The target is ribosomal protein S18-alanine N-acetyltransferase from Ruoffia.

Target sequence: MDRIRPIIDDEPLWSRSDQSFSLRLAKAEDVPLFIELENDAYKGFHAWTQQDFEHDWFRNPYCVYILVEDTTDKEVVAMISGRFLAKGAHISHLLVREKYQNQRLGSKLLDLWIRLAEIEEVPIITLEVRESNTIAQNLYYGQNFKKHGIKENYYSDNKETAFLLKREMPNA

Starting minibinder sequence: RATEEDEEEYRRLVRRLTAGLNRIAEEYPAVYEALEQLLDNAFIIRVDLSGFTDEDAVRQAREALRILLRALEVRRRM

Structure prediction before any mutation:
């Protein structure tokens, strides 16, 4: 945790064509934004409710929420969130607003999370992903995540199966 | 001023919790997995320890949970 903040604060601007993006850690006043990002990114799918985000933010001392802002208007356009513990770094959300999809922000956020996991010296990164979300699955597989199980009836909105993915860290 | 003192106490409690969780993860991996599920679900305040018989493992898990609950109490004041 103490090593994450300086890394995010010192991250240079991310540039794509004529756009640039900055990173920052979320603050308490950002919590209402998280559900807006999920709704925008997933158009009708809900992994978490507003209460779920509030409970994680206020009740999980290990939570990490990293935001991407468009420098032109300071709009938050993407987020990666989860938590870091001794036995692993878990990704809860990787969200990119629909308008900004196709600019590799999701890939860059995942690369950042992997770098943070290396610095924190955790042995694995874990996550759940919908069986139907093959685009996200392929992103994770391309970064050496592997499926290690399933949970049936996992997502409360449609009872969809979750694939359980993990990435083993080389220096664990 | 009160916020500054609460922030410092919160950081101390989280450091103690982290040290306790790291010891449990090395000594009692199954107990650590139970505690990790609490944090991953954000809602679970209780952990069922009845399946663990090692007295030291249960003592360390209960101390970690006590520290967590105290940290959350301090955070609520902030």
């Amino acid at each position: 945790m103490d090593r994450i903040r300086p890394i995010i604060d010192d991250e240079p601007l991310w540039s794509r064509s004529d756009q640039s993006f900055s990173l920052r850690l979320a603050k308490a006043e950002d919590v209402p934004l998280f559900i807006e990002l999920e709704n925008d990114a997933y158009k009708g799918f809900h992994a978490w409710t507003q209460q779920d985000f509030e409970h994680d933010w206020f009740r999980n001392p290990y939570c990490v929420y990293i935001l991407v802002e468009d420098t032109t208007d300071k709009e938050v356009v993407a987020m990666i969130s989860g938590r870091f513990l001794a036995k692993g770094a878990h990704i809860s959300h990787l969200l990119v607003r629909e308008k900004y999809q196709n600019q590799r922000l999701g890939s860059k956020l995942l690369d950042l999370w992997i770098r943070l996991a290396e610095i924190e010296e955790v042995p694995i990164i874990t996550l759940e992903v919908r069986e139907s979300n093959t685009i996200a699955q392929n992103l994770y597989y391309g970064q050496n995540f592997k499926k290690h199980g399933i949970k049936e009836n996992y997502y409360s909105d449609n009872k969809e199966t979750a694939f359980l993915l993990k990435r083993e860290m080389p220096n664990a | 001023r009160a916020t500054e003192e609460d922030e410092e106490e919160y950081r101390r409690l989280v450091r103690r919790l982290t040290a306790g969780l790291n010891r449990i993860a090395e000594e009692y991996p199954a107990v650590y997995e139970a505690l990790e599920q609490l944090l991953d679900n954000a809602f679970i305040i209780r952990v069922d320890l009845s399946g663990f018989t090692d007295e030291d493992a249960v003592r360390q898990a209960r101390e970690a949970l006590r520290i967590l609950l105290r940290a959350l109490e301090v955070r609520r004041r902030m």

The structures and binding effects described here are computed predictions, not measurements, and would need to be confirmed by experiment.

The first design carries Y10L+L72M and is predicted to bind far worse than the starting binder. In the starting model, Y10 on the binder's first helix grazes target P61, while L72 on the third helix rests against target R59. The double mutant cannot be placed reliably on the target, so there are no new contacts to inspect. Losing an aromatic ring and trading leucine for the more flexible methionine could each loosen the fit, but their effects cannot be separated here.

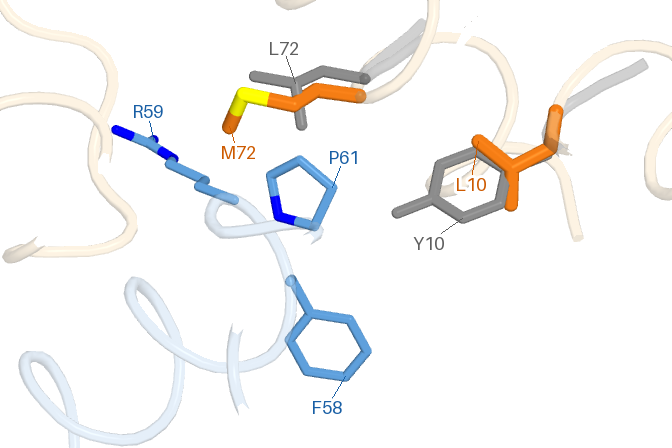
Y10L+L72M laid onto the starting pose near target F58, R59 and P61, with old side chains in gray, new ones in orange and target residues in blue. Throughout, dashed lines are the polar contacts of just the one model drawn; only those that persist from model to model count as bonds in the text.

With F43V+R75N, again made from the starting binder, the prediction is also for much worse binding. Binder F43, in the loop after the second helix, only brushes target D52, and binder R75, on the third helix, just reaches target W57 and F58. Both replacements are shorter, and the variant has no dependable docked structure. Such light original contacts do not explain so large a drop, and neither mutation is kept.

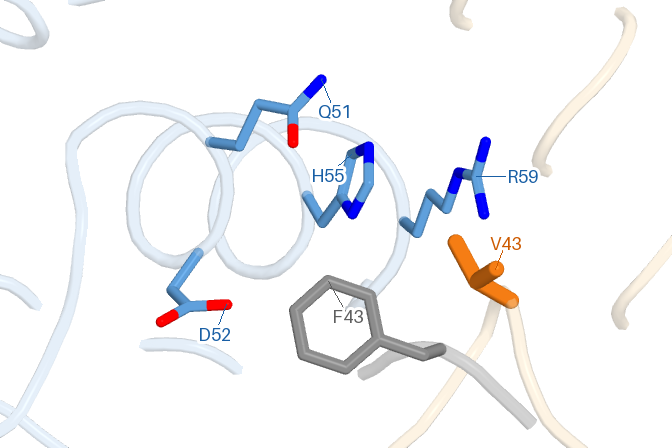
F43V laid onto the starting pose, with target Q51, D52, H55 and R59.

L39F+A42P is predicted to bind far better than the start. At the end of the binder's second helix, L39 lies against target Y62 and L85. Phenylalanine keeps those neighbors, extends the packing to target N60 and P61, and has backbone hydrogen bonds with target N60 and R83. In the binder's loop, A42 sits against target H55 and D56, whereas the proline meets target W48 and has a backbone hydrogen bond with H55. Elsewhere, binder Y10 settles onto target P61 and binder R15 pairs with target D2, while binder A25 and Y32 leave target K87.

The broad ring probably covers this largely nonpolar patch more fully, and proline may stiffen the loop in a useful shape, though the gain belongs to the pair. Both mutations are carried forward in the best design so far.

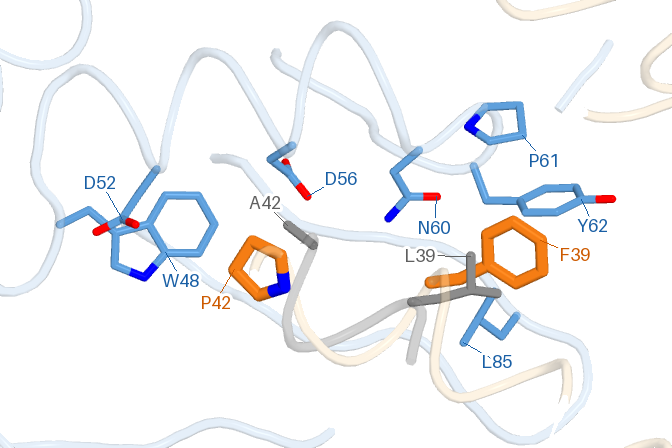
L39F+A42P beside target W48, D52, D56, N60, P61, Y62 and L85.

On that background, F39Y gives a design predicted to bind far worse. The tyrosine still lies among target N60, P61, Y62 and L85 and keeps the backbone hydrogen bond with N60, but the one with target R83 gives way to simple packing. Binder Y10 also loses target P61, and binder E36 loses its salt bridge to target K87. The only chemical addition is a hydroxyl, and it finds no evident partner on the target. A likely reading is that this site poorly accommodates a polar tip on the ring, so phenylalanine stays.

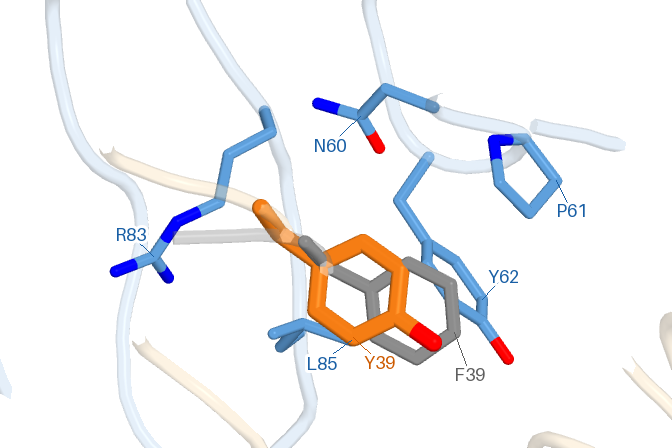
F39Y among target N60, P61, Y62, R83 and L85.

D40T is predicted to bind about as well as the best design so far. The aspartate, at the end of the binder's second helix, forms salt bridges with target R83 and K87 and a backbone hydrogen bond with R83. Threonine merely leans against R83, and binder R75 slips off target F58. It seems that these salt bridges contribute little on balance, as often happens when charged groups must give up water to pair. With nothing gained, D40 is retained.

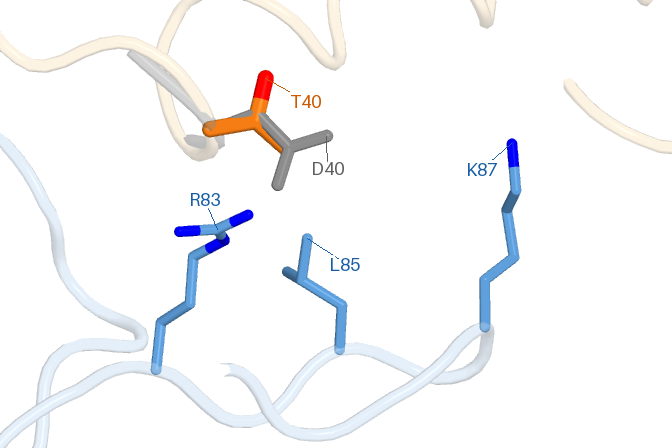
D40T next to target R83, L85 and K87.

Next comes L72W, which is predicted to bind far better. Leucine and tryptophan at this third-helix position both lie against target R59, so the partner is unchanged. The indole offers a much wider face, however, which could suit both the aliphatic stem and the flat charged group of an arginine. Farther away, binder A25 and Y32 return to target K87, binder E36 shifts from K87 toward target R83, and binder R15 loses its salt bridge with target D2. Better coverage of R59 is a plausible cause, though the contacts alone do not establish it. W72 joins F39 and P42 in the best design so far.

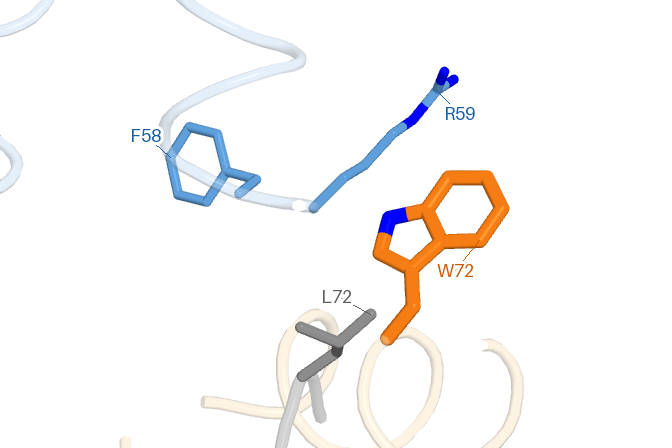
L72W alongside target F58 and R59.

Introducing F39G yields a design predicted to bind much worse. The phenylalanine spans target N60, P61, Y62, R83 and L85, while glycine makes no lasting contact at all. The effect spreads to either side, as binder E36 loses target R83 and binder P42 loses target W48. This suggests that the ring anchors the surrounding stretch of binder, and glycine's flexibility may also fray the end of the helix. The mutation is dropped.

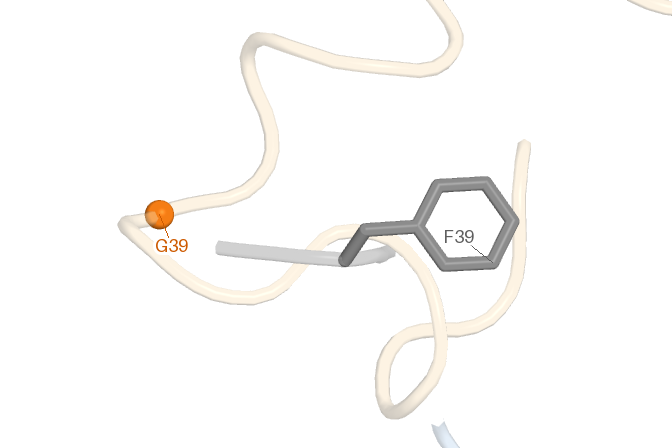
F39G with the earlier binder laid onto the new pose, where no target residue is near enough to be drawn.

The pair Y10W+A25D, both on the first helix, is predicted to bind worse than the best design so far. Tryptophan rests on target P61 just as the tyrosine does. Aspartate preserves the alanine's contact with target K87 and adds a salt bridge to it, and binder E36 picks up target L85. These contacts look favorable and do not account for the decline. The bulkier ring might fit awkwardly, or aspartate, a much poorer helix former than alanine, might unsettle the helix. Neither mutation is carried forward.

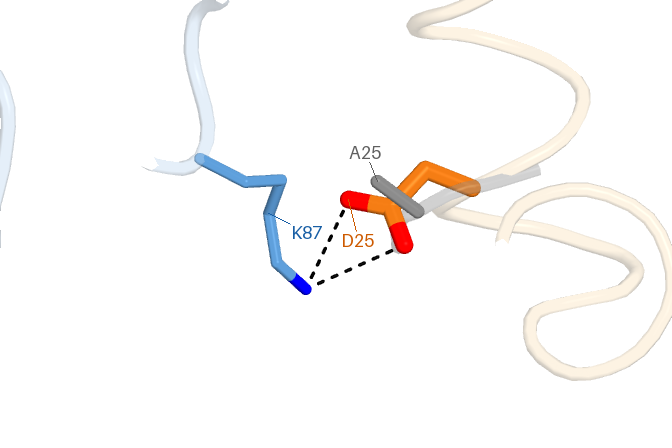
A25D beside target K87.

For L17K+R75E, predicted binding is far worse. Before the change, L17 on the binder's first helix sits against target Y62, and R75 on its third helix lies against target F58. Afterward, no trustworthy arrangement of the complex emerges. Lysine brings a charge to a hydrophobic contact, and glutamate puts a negative group beside an aromatic ring, where arginine is generally better suited. Either could be responsible, and both original residues stay.

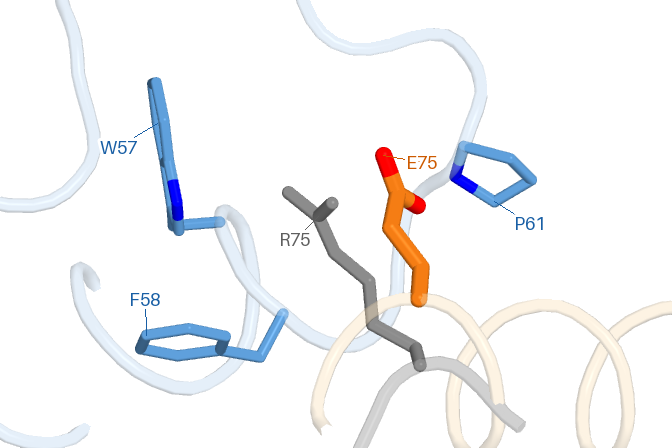
R75E laid onto the earlier design's pose, with target W57, F58 and P61.

Y10V+D40E is likewise predicted to bind far worse. Valine fails to maintain the contact that binder Y10 makes with target P61. In the best design so far, binder D40 forms a salt bridge with target R83 and touches target H90, but the longer glutamate only rests against R83. Binder E36 and F39 also lose their contacts with that arginine, although binder F43 now meets target D52. Since threonine is tolerated at position 40, the missing salt bridge there is unlikely to be the whole story. The lost ring at position 10, a wider disturbance around R83, or both may matter, and the pair is set aside.

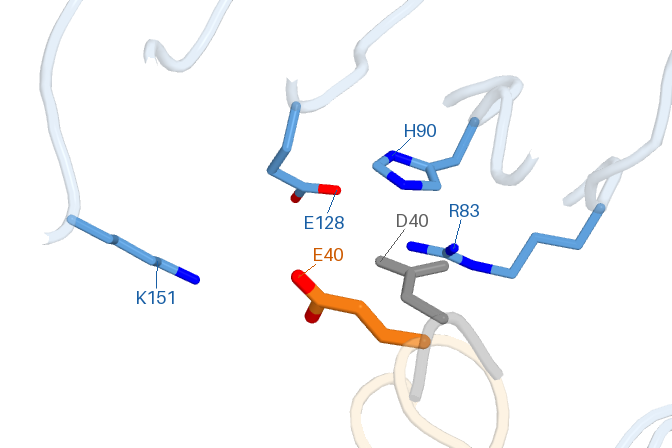
D40E with target R83, H90, E128 and K151.

A design with L17Y alone is predicted to bind much worse. The tyrosine still meets target Y62, as the leucine does, but its neighbors are affected: binder V14 no longer touches Y62, and binder T18 loses its backbone hydrogen bond with it. New salt bridges from binder R15 to target D2 and from binder E36 to target K87 evidently do not compensate. The larger ring probably crowds the first helix out of its close fit around Y62, so leucine is kept.

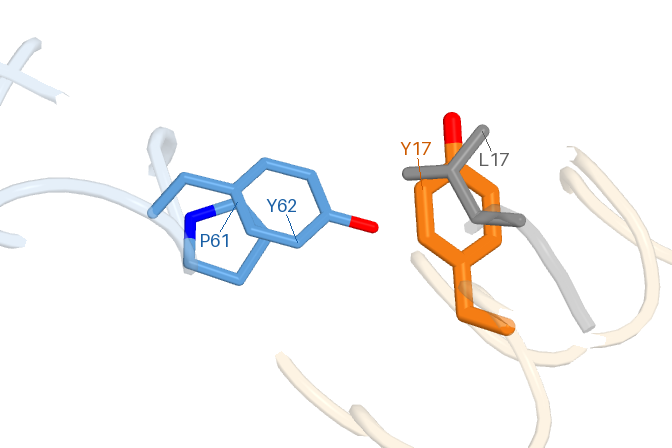
L17Y near target P61 and Y62.

With F43R, the binder is predicted to bind better. The phenylalanine in this loop position hardly reaches target D52, an acidic residue with little to offer a hydrophobic ring. Arginine lies along D52, forms a salt bridge with it, and hydrogen bonds to target S156 and the backbone of target A47. Backbone hydrogen bonds also appear nearby, linking binder L38 and N41 with target R59, and binder P42 with target H55. A long, positive side chain appears to match this polar patch and help seat the whole loop. R43 is added to the best design so far.

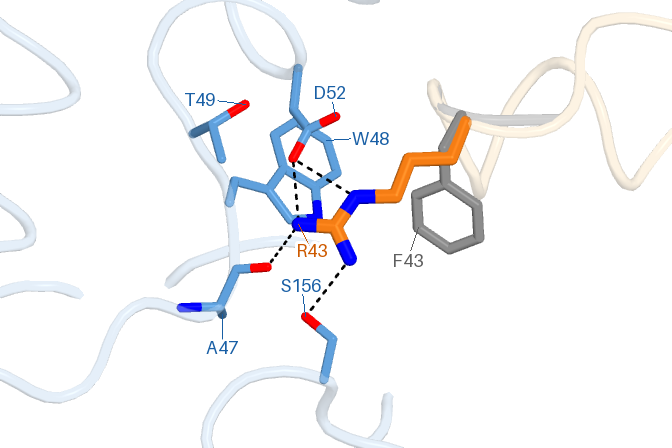
F43R among target A47, W48, T49, D52 and S156.

F39V, made on the design that now carries R43, is predicted to bind worse. Valine keeps the backbone hydrogen bond with target N60 and still touches target Y62, but gives up the ring's packing against target N60, P61, R83 and L85. Binder E36 also switches its salt bridge from target R83 to target K87. A small hydrophobic side chain seems able to do only part of the phenylalanine's job, and F39 remains.

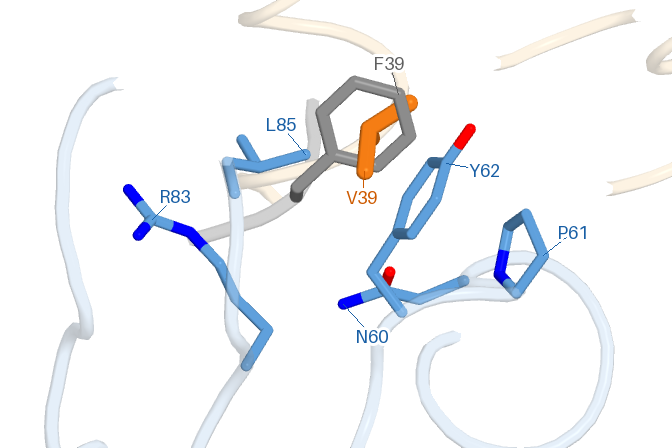
F39V with target N60, P61, Y62, R83 and L85.

L21V leaves predicted binding essentially unchanged. The leucine, on the binder's first helix, touches target Y62, whereas the shorter valine has no persistent contact with the target. Binder E36 also stops packing against target R83. Position 21 is presumably a minor contributor because binder V14, L17, T18 and F39 already surround Y62. The mutation brings no advantage and is not adopted.

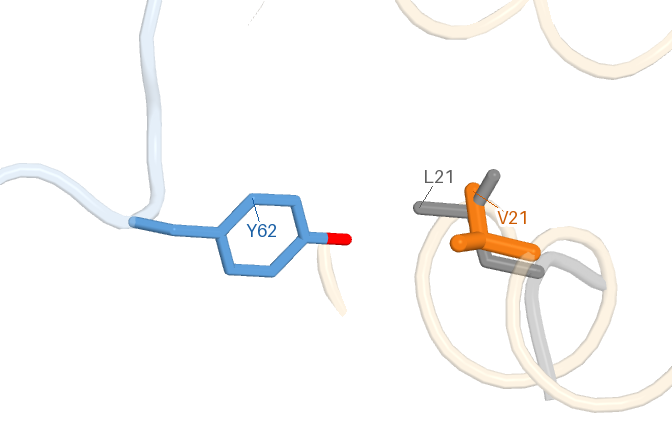
L21V beside target Y62.

The Y10S design is predicted to bind worse than the best design so far. Serine cannot hold the contact that the tyrosine makes with target P61. The backbone hydrogen bonds from binder L38 and N41 to target R59, and from binder P42 to target H55, disappear too, although binder R75 gains a hydrogen bond to the backbone of target W57. Because position 10 changes alone here, the result supports a role for the tyrosine itself, probably through the favorable stacking of an aromatic ring on proline. Y10 is kept.

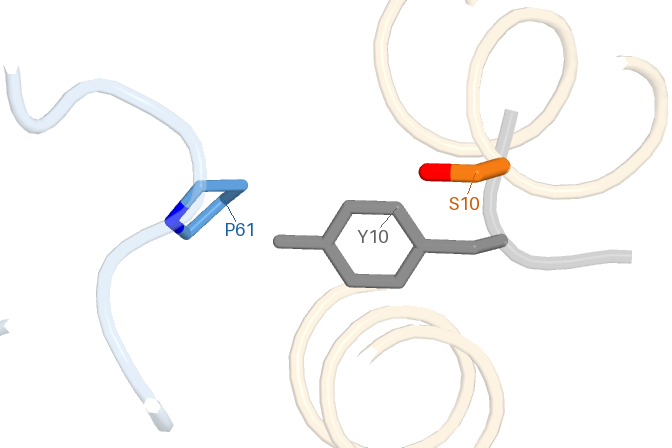
Y10S next to target P61.

The best design overall is therefore L39F+A42P+F43R+L72W. It is predicted to bind far better than the starting binder, and its interface is modelled with confidence.

Final sequence: RATEEDEEEYRRLVRRLTAGLNRIAEEYPAVYEALEQLFDNPRIIRVDLSGFTDEDAVRQAREALRILLRAWEVRRRM

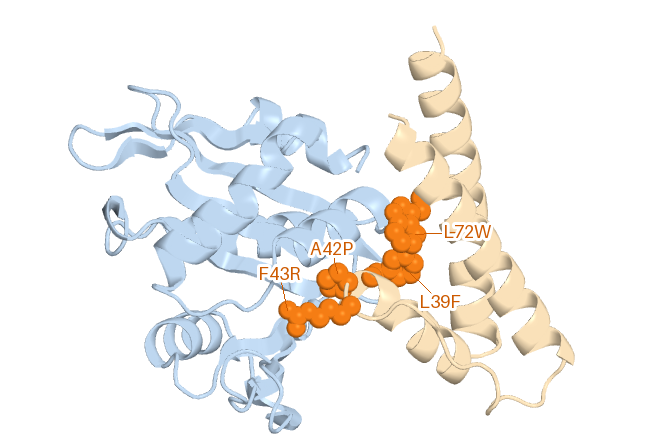
The whole final complex, with the target in pale blue, the binder in pale orange and the side chains of L39F+A42P+F43R+L72W as orange spheres.

For this target, the predictions favor a closely fitted, mostly hydrophobic surface around target P61, Y62 and L85. Binder position 39 is central and does best with phenylalanine, since shrinking it to valine, removing the side chain and adding a hydroxyl all worsen predicted binding. On the binder's first helix, they favor tyrosine at 10 against target P61 and leucine at 17 against target Y62. On the third helix, they favor a broad tryptophan at 72, which in the final model lies against target H55, F58 and R59. The binder's loop does best with arginine at 43, facing target D52, and carries proline at 42, though that proline's benefit is seen only together with F39.

Binder positions 21 and 40 are more forgiving, accepting valine and threonine respectively with little predicted change. The things to avoid are a small or polar-tipped side chain at 39, a bulky tyrosine at 17 and loss of the ring at 10. Lysine at 17 and glutamate at 75 are disfavored at least in combination. Extra salt bridges to target K87 or D2 are no dependable sign of improvement, and the predictions reward added charge where, as with binder R43, the side chain also packs and hydrogen bonds into a matching polar site.